# Reading a minibinder interface on a barrier-to-autointegration factor-like protein

The surface in question is a patch of helices and neighbouring loops on the barrier-to-autointegration factor-like protein of Myripristis murdjan. A 93-residue minibinder covers it, mainly with its second and third helices. Every structure and binding outcome here is computed; none is measured.

Target sequence: MNSSNKHQNFVSKPMEDKAVTDMPGIRGALGKRLQKQGFDKAYMLLGKFVAHKKNTEKFAKWLRETFGASAQQADICTRSLQEWCEIFLSTPTSCLDTTTSRPDTPTSCLDTPTSW

Starting binder: GKFSKKDRKKLRKLLKELIDYFIKKFEKNGKKNDKRYKHFLKWLKRFRKKLKSDDVEPLVAIAYLVSLIASKSPGDFDDEFYELLEKAEKLIQ

In silico complex, binder last:
């Protein structure tokens, strides 16, 4: 069973147009069910993850209930999306230029569950 | 009132306009050496092709990704663009 290699490869690179079946946890029948519903690319699951405001529990539940993912499949896929977002989207301020003037911790969050 | 054929048609039209605007802006600004812009531009072109799908879930996912790209872009967009983006966001929420 390919586990750490597939996960590490997915989270360390731009998502591009990778097939949904390239995602950790997405295998065989689950991949086909996703493709039938139009989720043939990994970035489409990223879109749904963003739609759930990156709430890992809600996204994993959606995978289980909508596509019949096992608890383990949903967990593996969700963790890969969360880590991809942390690595790829949490870039320094120079590229994203938000109103945050300090490159240290983002401590002024009101809308998210605090995780520090 | 979820995603009737009418809602899908409206969303597809909004997304087409947003994506075409994004692509023109990225190509015009000469950000060719920025790796992140190259990846976002590649995604936007792929999204443009995917808009032909009749499935609602890809359209909604693309809408959220366009919004994400806008929030992470250092690009300067005008008020008309943000009005279109807000319309698309309201339609999918």
């Amino acid at each position: 069973m390919n586990s750490s290699n597939k996960h590490q490869n997915f989270v360390s690179k731009p998502m591009e147009d990778k097939a949904v079946t390239d995602m950790p946890g997405i295998r065989g029948a689950l991949g086909k069910r996703l493709q039938k519903q139009g989720f043939d690319k990994a970035y489409m699951l990223l879109g749904k993850f963003v739609a759930h405001k990156k709430n890992t529990e809600k996204f994993a539940k959606w995978l289980r209930e909508t596509f019949g993912a096992s608890a383990q499949q949903a967990d593996i896929c969700t963790r890969s999306l969360q880590e991809w977002c942390e690595i790829f989207l949490s870039t320094p301020t120079s590229c994203l230029d938000t109103t945050t003037s300090r490159p240290d911790t983002p401590t002024s969050c009101l809308d998210t569950p605090t995780s520090w | 009132g979820k995603f009737s054929k009418k809602d899908r048609k409206k969303l597809r039209k909004l997304l087409k306009e947003l994506i075409d605007y994004f692509i023109k802006k990225f190509e015009k600004n000469g950000k060719k050496n920025d790796k992140r812009y190259k990846h976002f531009l590649k995604w936007l072109k792929r999204f443009r092709k995917k808009l032909k799908s009749d499935d609602v879930e890809p359209l909604v996912a693309i809408a959220y990704l366009v919004s994400l790209i806008a929030s992470k872009s250092p690009g300067d967009f005008d008020d008309e663009f943000y009005e279109l983006l807000e319309k698309a966001e309201k339609l999918i929420q």

All mutations are in the binder. Each mutant is compared with the baseline, the best design so far.

## p.Asp55Met

Problem: Would p.Asp55Met hurt the binder's predicted grip on the target?

Solution: Yes, it would weaken it greatly. The binder's Asp55, in a loop, only grazes target Gln37 and Gly38, yet the methionine mutant has no reliable placement. Such faint contacts do not explain the loss. The baseline stays.

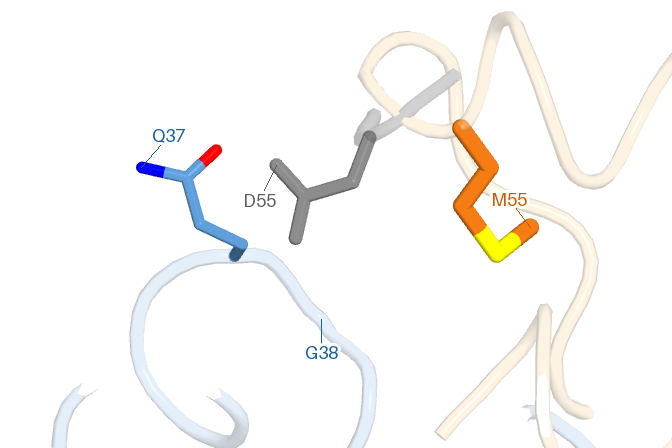
The p.Asp55Met mutant laid onto the earlier pose near target Gln37 and Gly38, with the old side chain gray, the new one orange and target residues blue. Each close-up shows one of several predicted models, with close polar atoms joined by dashes; some don't hold up in repeat predictions, and the text doesn't count them.

## p.Leu65Asn

Problem: How would predicted binding shift with p.Leu65Asn?

Solution: It would likely weaken sharply. The binder's Leu65, on helix 3, rests against target Tyr43, Leu46 and Gly47. With asparagine, no dependable pose emerges, plausibly because a polar amide is costly to bury among nonpolar neighbours. Leucine stays.

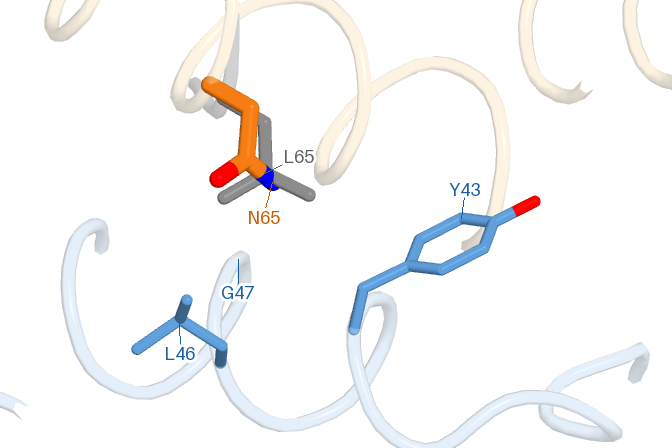
The p.Leu65Asn mutant laid onto the earlier pose, with target Tyr43, Leu46 and Gly47.

## p.Tyr64Leu

Problem: How does p.Tyr64Leu change binding?

Solution: It severely erodes predicted binding. The binder's Tyr64, on helix 3, lies over target Val50 and Ala51, whereas the mutant cannot be placed with confidence. Leucine is hydrophobic too, so the ring's reach and flat face may be what matters. Tyrosine stays.

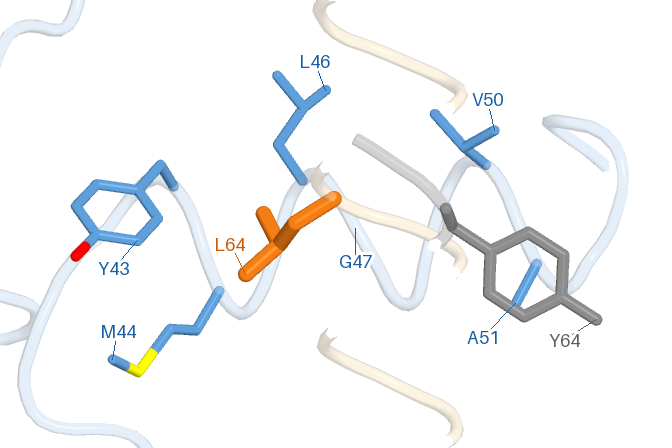
The p.Tyr64Leu mutant laid onto the earlier pose, with target Gly47, Val50 and Ala51.

## p.Arg36Lys and p.Glu57Arg

Problem: Good or bad for binding: p.Arg36Lys with p.Glu57Arg?

Solution: Neither, by prediction. Binder position 36, on helix 2, brushes target Phe88 with either side chain. On helix 3, Glu57 packs against target Phe39 and forms a salt bridge with Lys48, while Arg57 merely skims Gly38. The binder shifts, and its Lys50 trades target Asp40 for Asp17 and gains Tyr43, perhaps offsetting the loss. The baseline is unchanged.

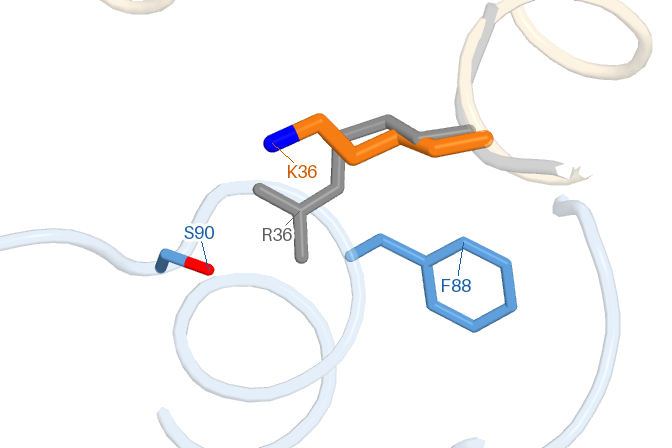
The p.Arg36Lys site near target Phe88 and Ser90, with the old binder laid onto the new pose.

## p.Lys50Tyr and p.Asp55Gln

Problem: Would p.Lys50Tyr with p.Asp55Gln loosen the binder's hold?

Solution: Yes, predicted binding falls steeply, leaving no trustworthy pose. The binder's Lys50, on helix 2, pairs with target Asp40 and touches Met44; tyrosine cannot supply that charge. But replacing loop residue Asp55 has already proved costly alone, so either mutation could be responsible. Neither is kept.

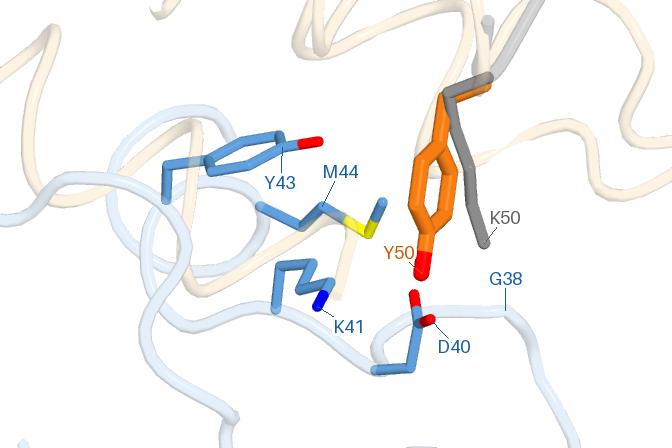
The p.Lys50Tyr site laid onto the earlier pose, with target Asp40, Tyr43 and Met44.

## p.Pro58Arg

Problem: How would predicted binding move if the binder took on p.Pro58Arg?

Solution: It would probably strengthen greatly. The binder's Pro58, early in helix 3, sits against target Gly38 and Met44. Arginine keeps Met44 and adds a salt bridge to Asp40 and a hydrogen bond to Tyr43. As the pose adjusts, binder Lys50 leaves target Asp40 for Asp17 and Tyr43. Both acids now have positive partners, a likely source of the gain. This mutant becomes the baseline.

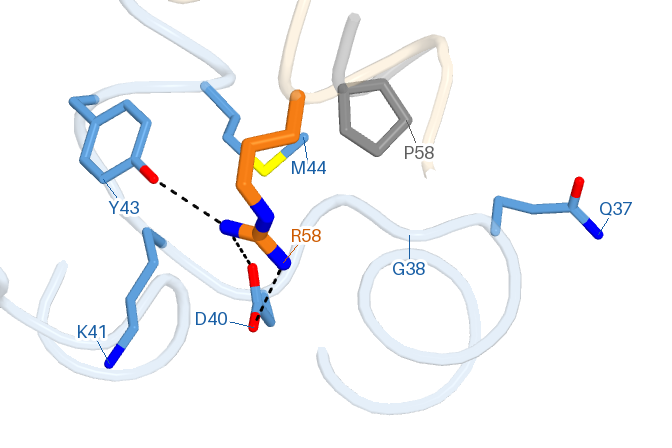
Close-up of p.Pro58Arg with target Asp40, Tyr43 and Met44.

## p.Arg36Lys and p.Ala61Leu

Problem: Briefly, what do p.Arg36Lys and p.Ala61Leu do to binding?

Solution: They cut predicted binding heavily. Binder position 36 still only grazes the target. On helix 3, Ala61 touches target Met44, while Leu61 also meets Phe39, Gly47 and Lys48. The pose moves: binder Lys50 loses target Asp17 and Tyr43, and binder Tyr64 loses Gly47. Leucine may wedge the helices apart, although it is not tested alone. The baseline stands.

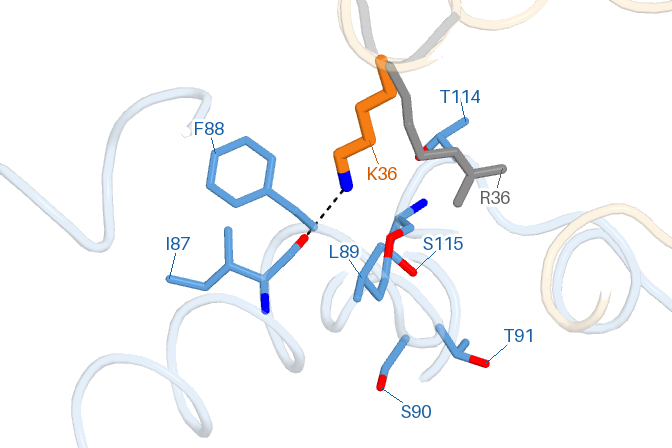
Close-up of p.Arg36Lys with target Phe88, Thr114 and Ser115.

## p.Phe47Tyr and p.Arg58Lys

Problem: Are p.Phe47Tyr and p.Arg58Lys together good or bad for binding?

Solution: Bad, in the model. Binder position 47, on helix 2, keeps its contact with target Tyr43 and gains a hydrogen bond to the Glu16 backbone. Lys58 retains target Asp40 and Met44 but lacks arginine's bond to Tyr43, and binder Glu57 slips off Phe39 as the pose shifts. Arginine's branched tip may serve two partners better, but the mutations' effects cannot be separated. Both are dropped.

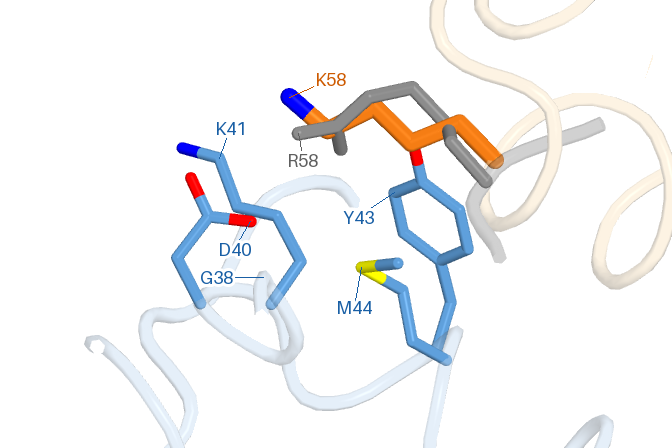
Close-up of p.Arg58Lys with target Asp40, Tyr43 and Met44.

## p.Arg58Ser and p.Tyr64Gln

Problem: Would p.Arg58Ser with p.Tyr64Gln hurt the predicted grip?

Solution: Yes, drastically, and no convincing pose remains. Serine lacks the charge and length with which binder Arg58 engages target Asp40, Tyr43 and Met44. Glutamine removes the ring covering target Gly47, Val50 and Ala51. Either loss on helix 3 might suffice. The baseline holds.

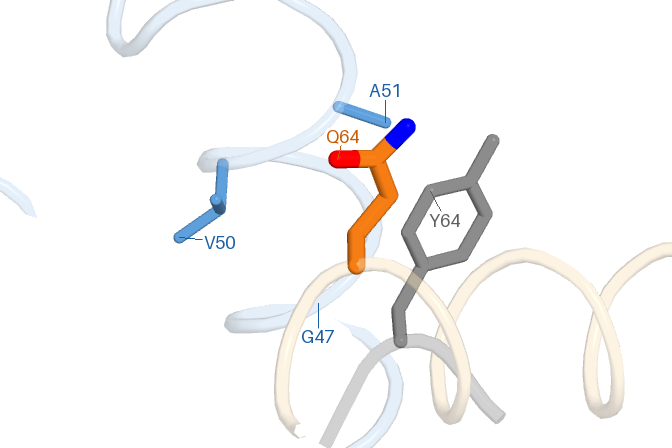
Close-up of p.Tyr64Gln with target Gly47, Val50 and Ala51.

## p.Trp43Asn and p.Leu65Thr

Problem: How would predicted binding respond to p.Trp43Asn with p.Leu65Thr?

Solution: It would likely weaken severely. The binder's Trp43, on helix 2, nestles among target Met15, Glu16, Leu46 and Trp84 and hydrogen-bonds to the Glu16 backbone. Binder Leu65 covers target Tyr43 and Leu46. With two smaller, polar replacements the binder finds no reliable position, probably because the hydrophobic centre is stripped away. Neither carries forward.

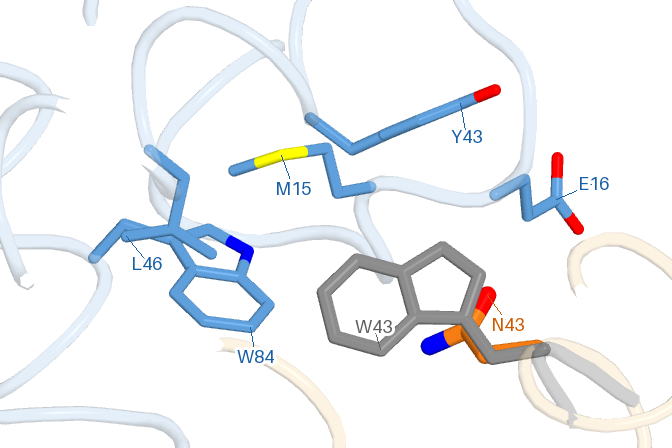
The p.Trp43Asn site laid onto the earlier pose, with target Met15, Glu16, Leu46 and Trp84.

## p.Val60Ile and p.Lys72Gln

Problem: In short, how do p.Val60Ile and p.Lys72Gln change binding?

Solution: They boost predicted binding. Both lie on helix 3, where neither Val60 nor Ile60 makes a lasting target contact. Gln72 keeps lysine's packing against target Leu89 and Trp116 and adds hydrogen bonds to Ser90, including its backbone, though binder Lys50 loses target Tyr43. An amide can both donate and accept such bonds, making glutamine the likelier contributor, but isoleucine could help indirectly. Both enter the baseline.

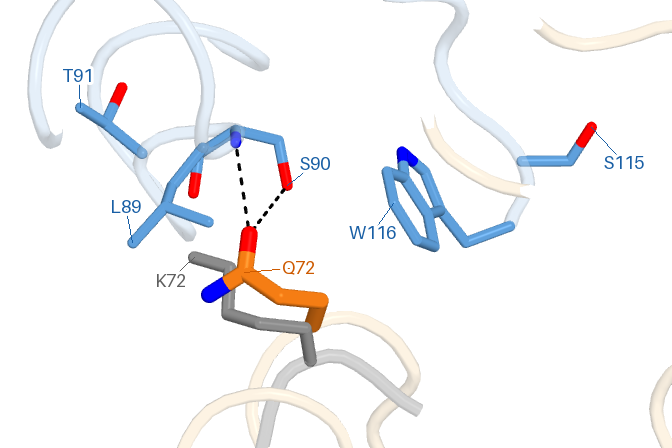
Close-up of p.Lys72Gln with target Leu89, Ser90 and Trp116.

## p.Glu57Thr and p.Leu68Tyr

Problem: Good or bad for binding: p.Glu57Thr with p.Leu68Tyr?

Solution: Very bad, by prediction. Binder Thr57 gives up the salt bridge to target Lys48, instead bonding to the Gln37 backbone and touching Gly38, Phe39 and Trp116. Further along helix 3, Tyr68 meets target Val50 and Leu89, as leucine does. The shifted pose separates binder Trp43 from target Glu16 and binder Arg36 from Phe88, and brings binder Asp55 near the like-charged Asp40. This pair cannot show which mutation matters, and the baseline remains.

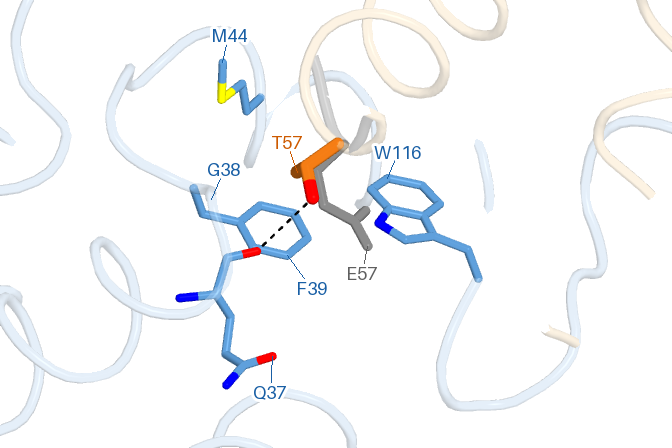
The p.Glu57Thr site near target Gln37, Gly38 and Phe39, with the old binder laid onto the new pose.

## p.Phe47Leu and p.Leu68Tyr

Problem: Would p.Phe47Leu with p.Leu68Tyr weaken the binder's hold?

Solution: Yes, the modelled loss is large. Binder Leu47 still touches target Tyr43, and Tyr68 adds a hydrogen bond to target Lys54. However, the binder moves, and its Trp43 loses target Tyr43 and the Glu16 backbone bond. New contacts around target Pro92, Cys95 and Leu96 apparently do not compensate. Both mutations are set aside.

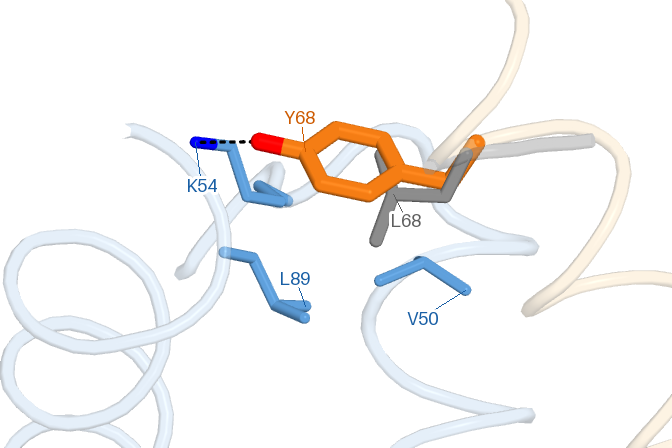
The p.Leu68Tyr site near target Val50, Lys54 and Leu89, with the old binder laid onto the new pose.

## p.His39Asn and p.Phe47Leu

Problem: How would predicted binding shift with p.His39Asn and p.Phe47Leu?

Solution: It would likely drop sharply. The binder's His39, on helix 2, spans target Pro14, Met15 and Glu16; asparagine reaches only Pro14. Leu47 here loses phenylalanine's contact with target Tyr43, and in the altered pose binder Trp43 leaves Tyr43 and Leu46. The two rings may brace the tryptophan between them, though their separate roles are unresolved. The baseline stays.

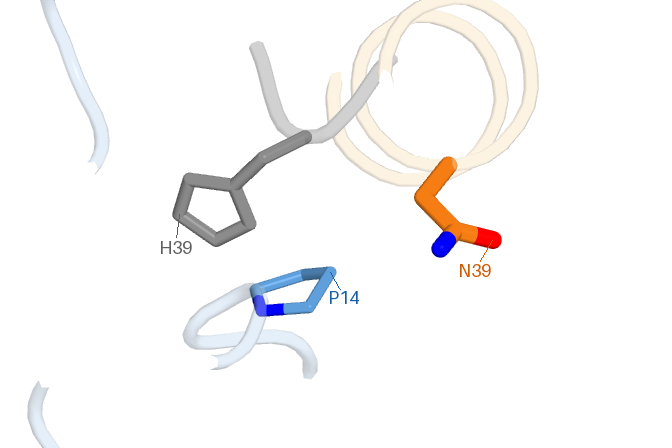
The p.His39Asn site near target Pro14, with the old binder laid onto the new pose.

## p.Ser53Lys and p.Leu68Tyr

Problem: Put briefly, how do p.Ser53Lys and p.Leu68Tyr affect binding?

Solution: They strongly erode predicted binding. Binder position 53, in a loop, makes no persistent target contact either way. Tyr68 bonds to target Lys54, and binder Arg46 gains a salt bridge to Glu16. Meanwhile, binder Glu57, Tyr64 and Arg36 lose target Lys48, Val50 and Phe88, respectively. Suspicion falls on the tyrosine, since it lies in the interface. Neither mutation is kept.

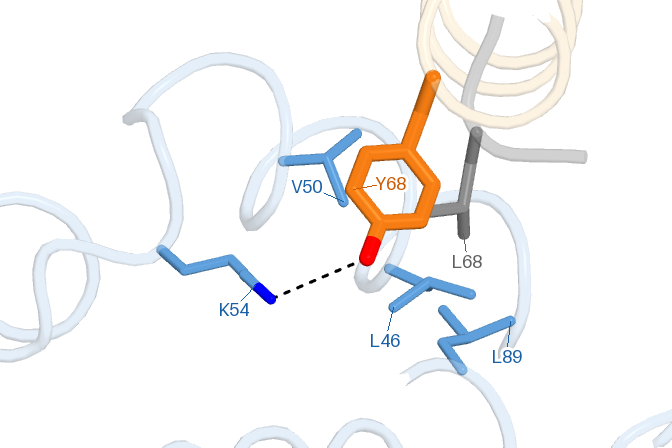
Close-up of p.Leu68Tyr with target Val50, Lys54 and Leu89.

## p.Leu68Tyr

Problem: Is p.Leu68Tyr alone good or bad for binding?

Solution: Very bad, in the prediction. Tyrosine keeps leucine's contacts with target Val50 and Leu89 and bonds to Lys54, but the pose shifts and binder Trp43 loses target Glu16. As in every Tyr68 mutant, binder Arg36 leaves target Phe88. The ring seems too bulky to fit without disturbing other contacts, which could account for the paired results too. Leucine stays.

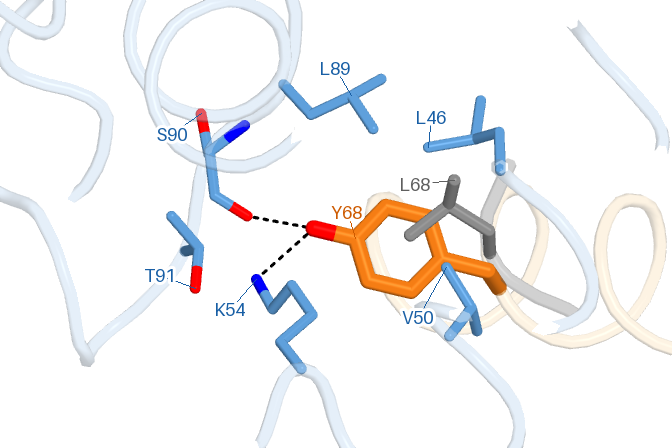
Close-up of p.Leu68Tyr with target Leu46, Val50, Lys54 and Leu89.

## What the target wants

The best design carries p.Pro58Arg, p.Val60Ile and p.Lys72Gln. It is predicted to bind far better than the starting binder, with a confidently modelled interface.

Final binder: GKFSKKDRKKLRKLLKELIDYFIKKFEKNGKKNDKRYKHFLKWLKRFRKKLKSDDVERLIAIAYLVSLIASQSPGDFDDEFYELLEKAEKLIQ

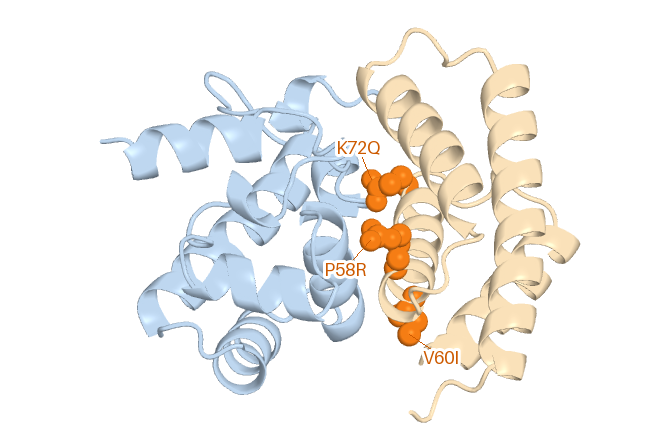
The final complex, with the target pale blue, the binder pale orange and side chains that differ from the start as orange spheres.

The predictions favor a closely fitted hydrophobic centre. Binder Trp43 and Leu65 cover the region around target Tyr43 and Leu46, flanked by the rings of binder His39 and Phe47. Binder Tyr64 lies over target Gly47, Val50 and Ala51, and binder Leu68 fits against Val50 and Leu89.

At the rim, they favor well-placed polar groups: arginine at binder position 58 for target Asp40 and Tyr43, and probably glutamine at 72 for Ser90. Binder Glu57 pairs with target Lys48, though it may be dispensable.

They disfavor a polar residue at binder position 65, loss of the ring at 64, tyrosine at 68, methionine in place of Asp55 and possibly extra bulk at 61. On this surface, a new contact appears worthwhile mainly when the central packing survives it.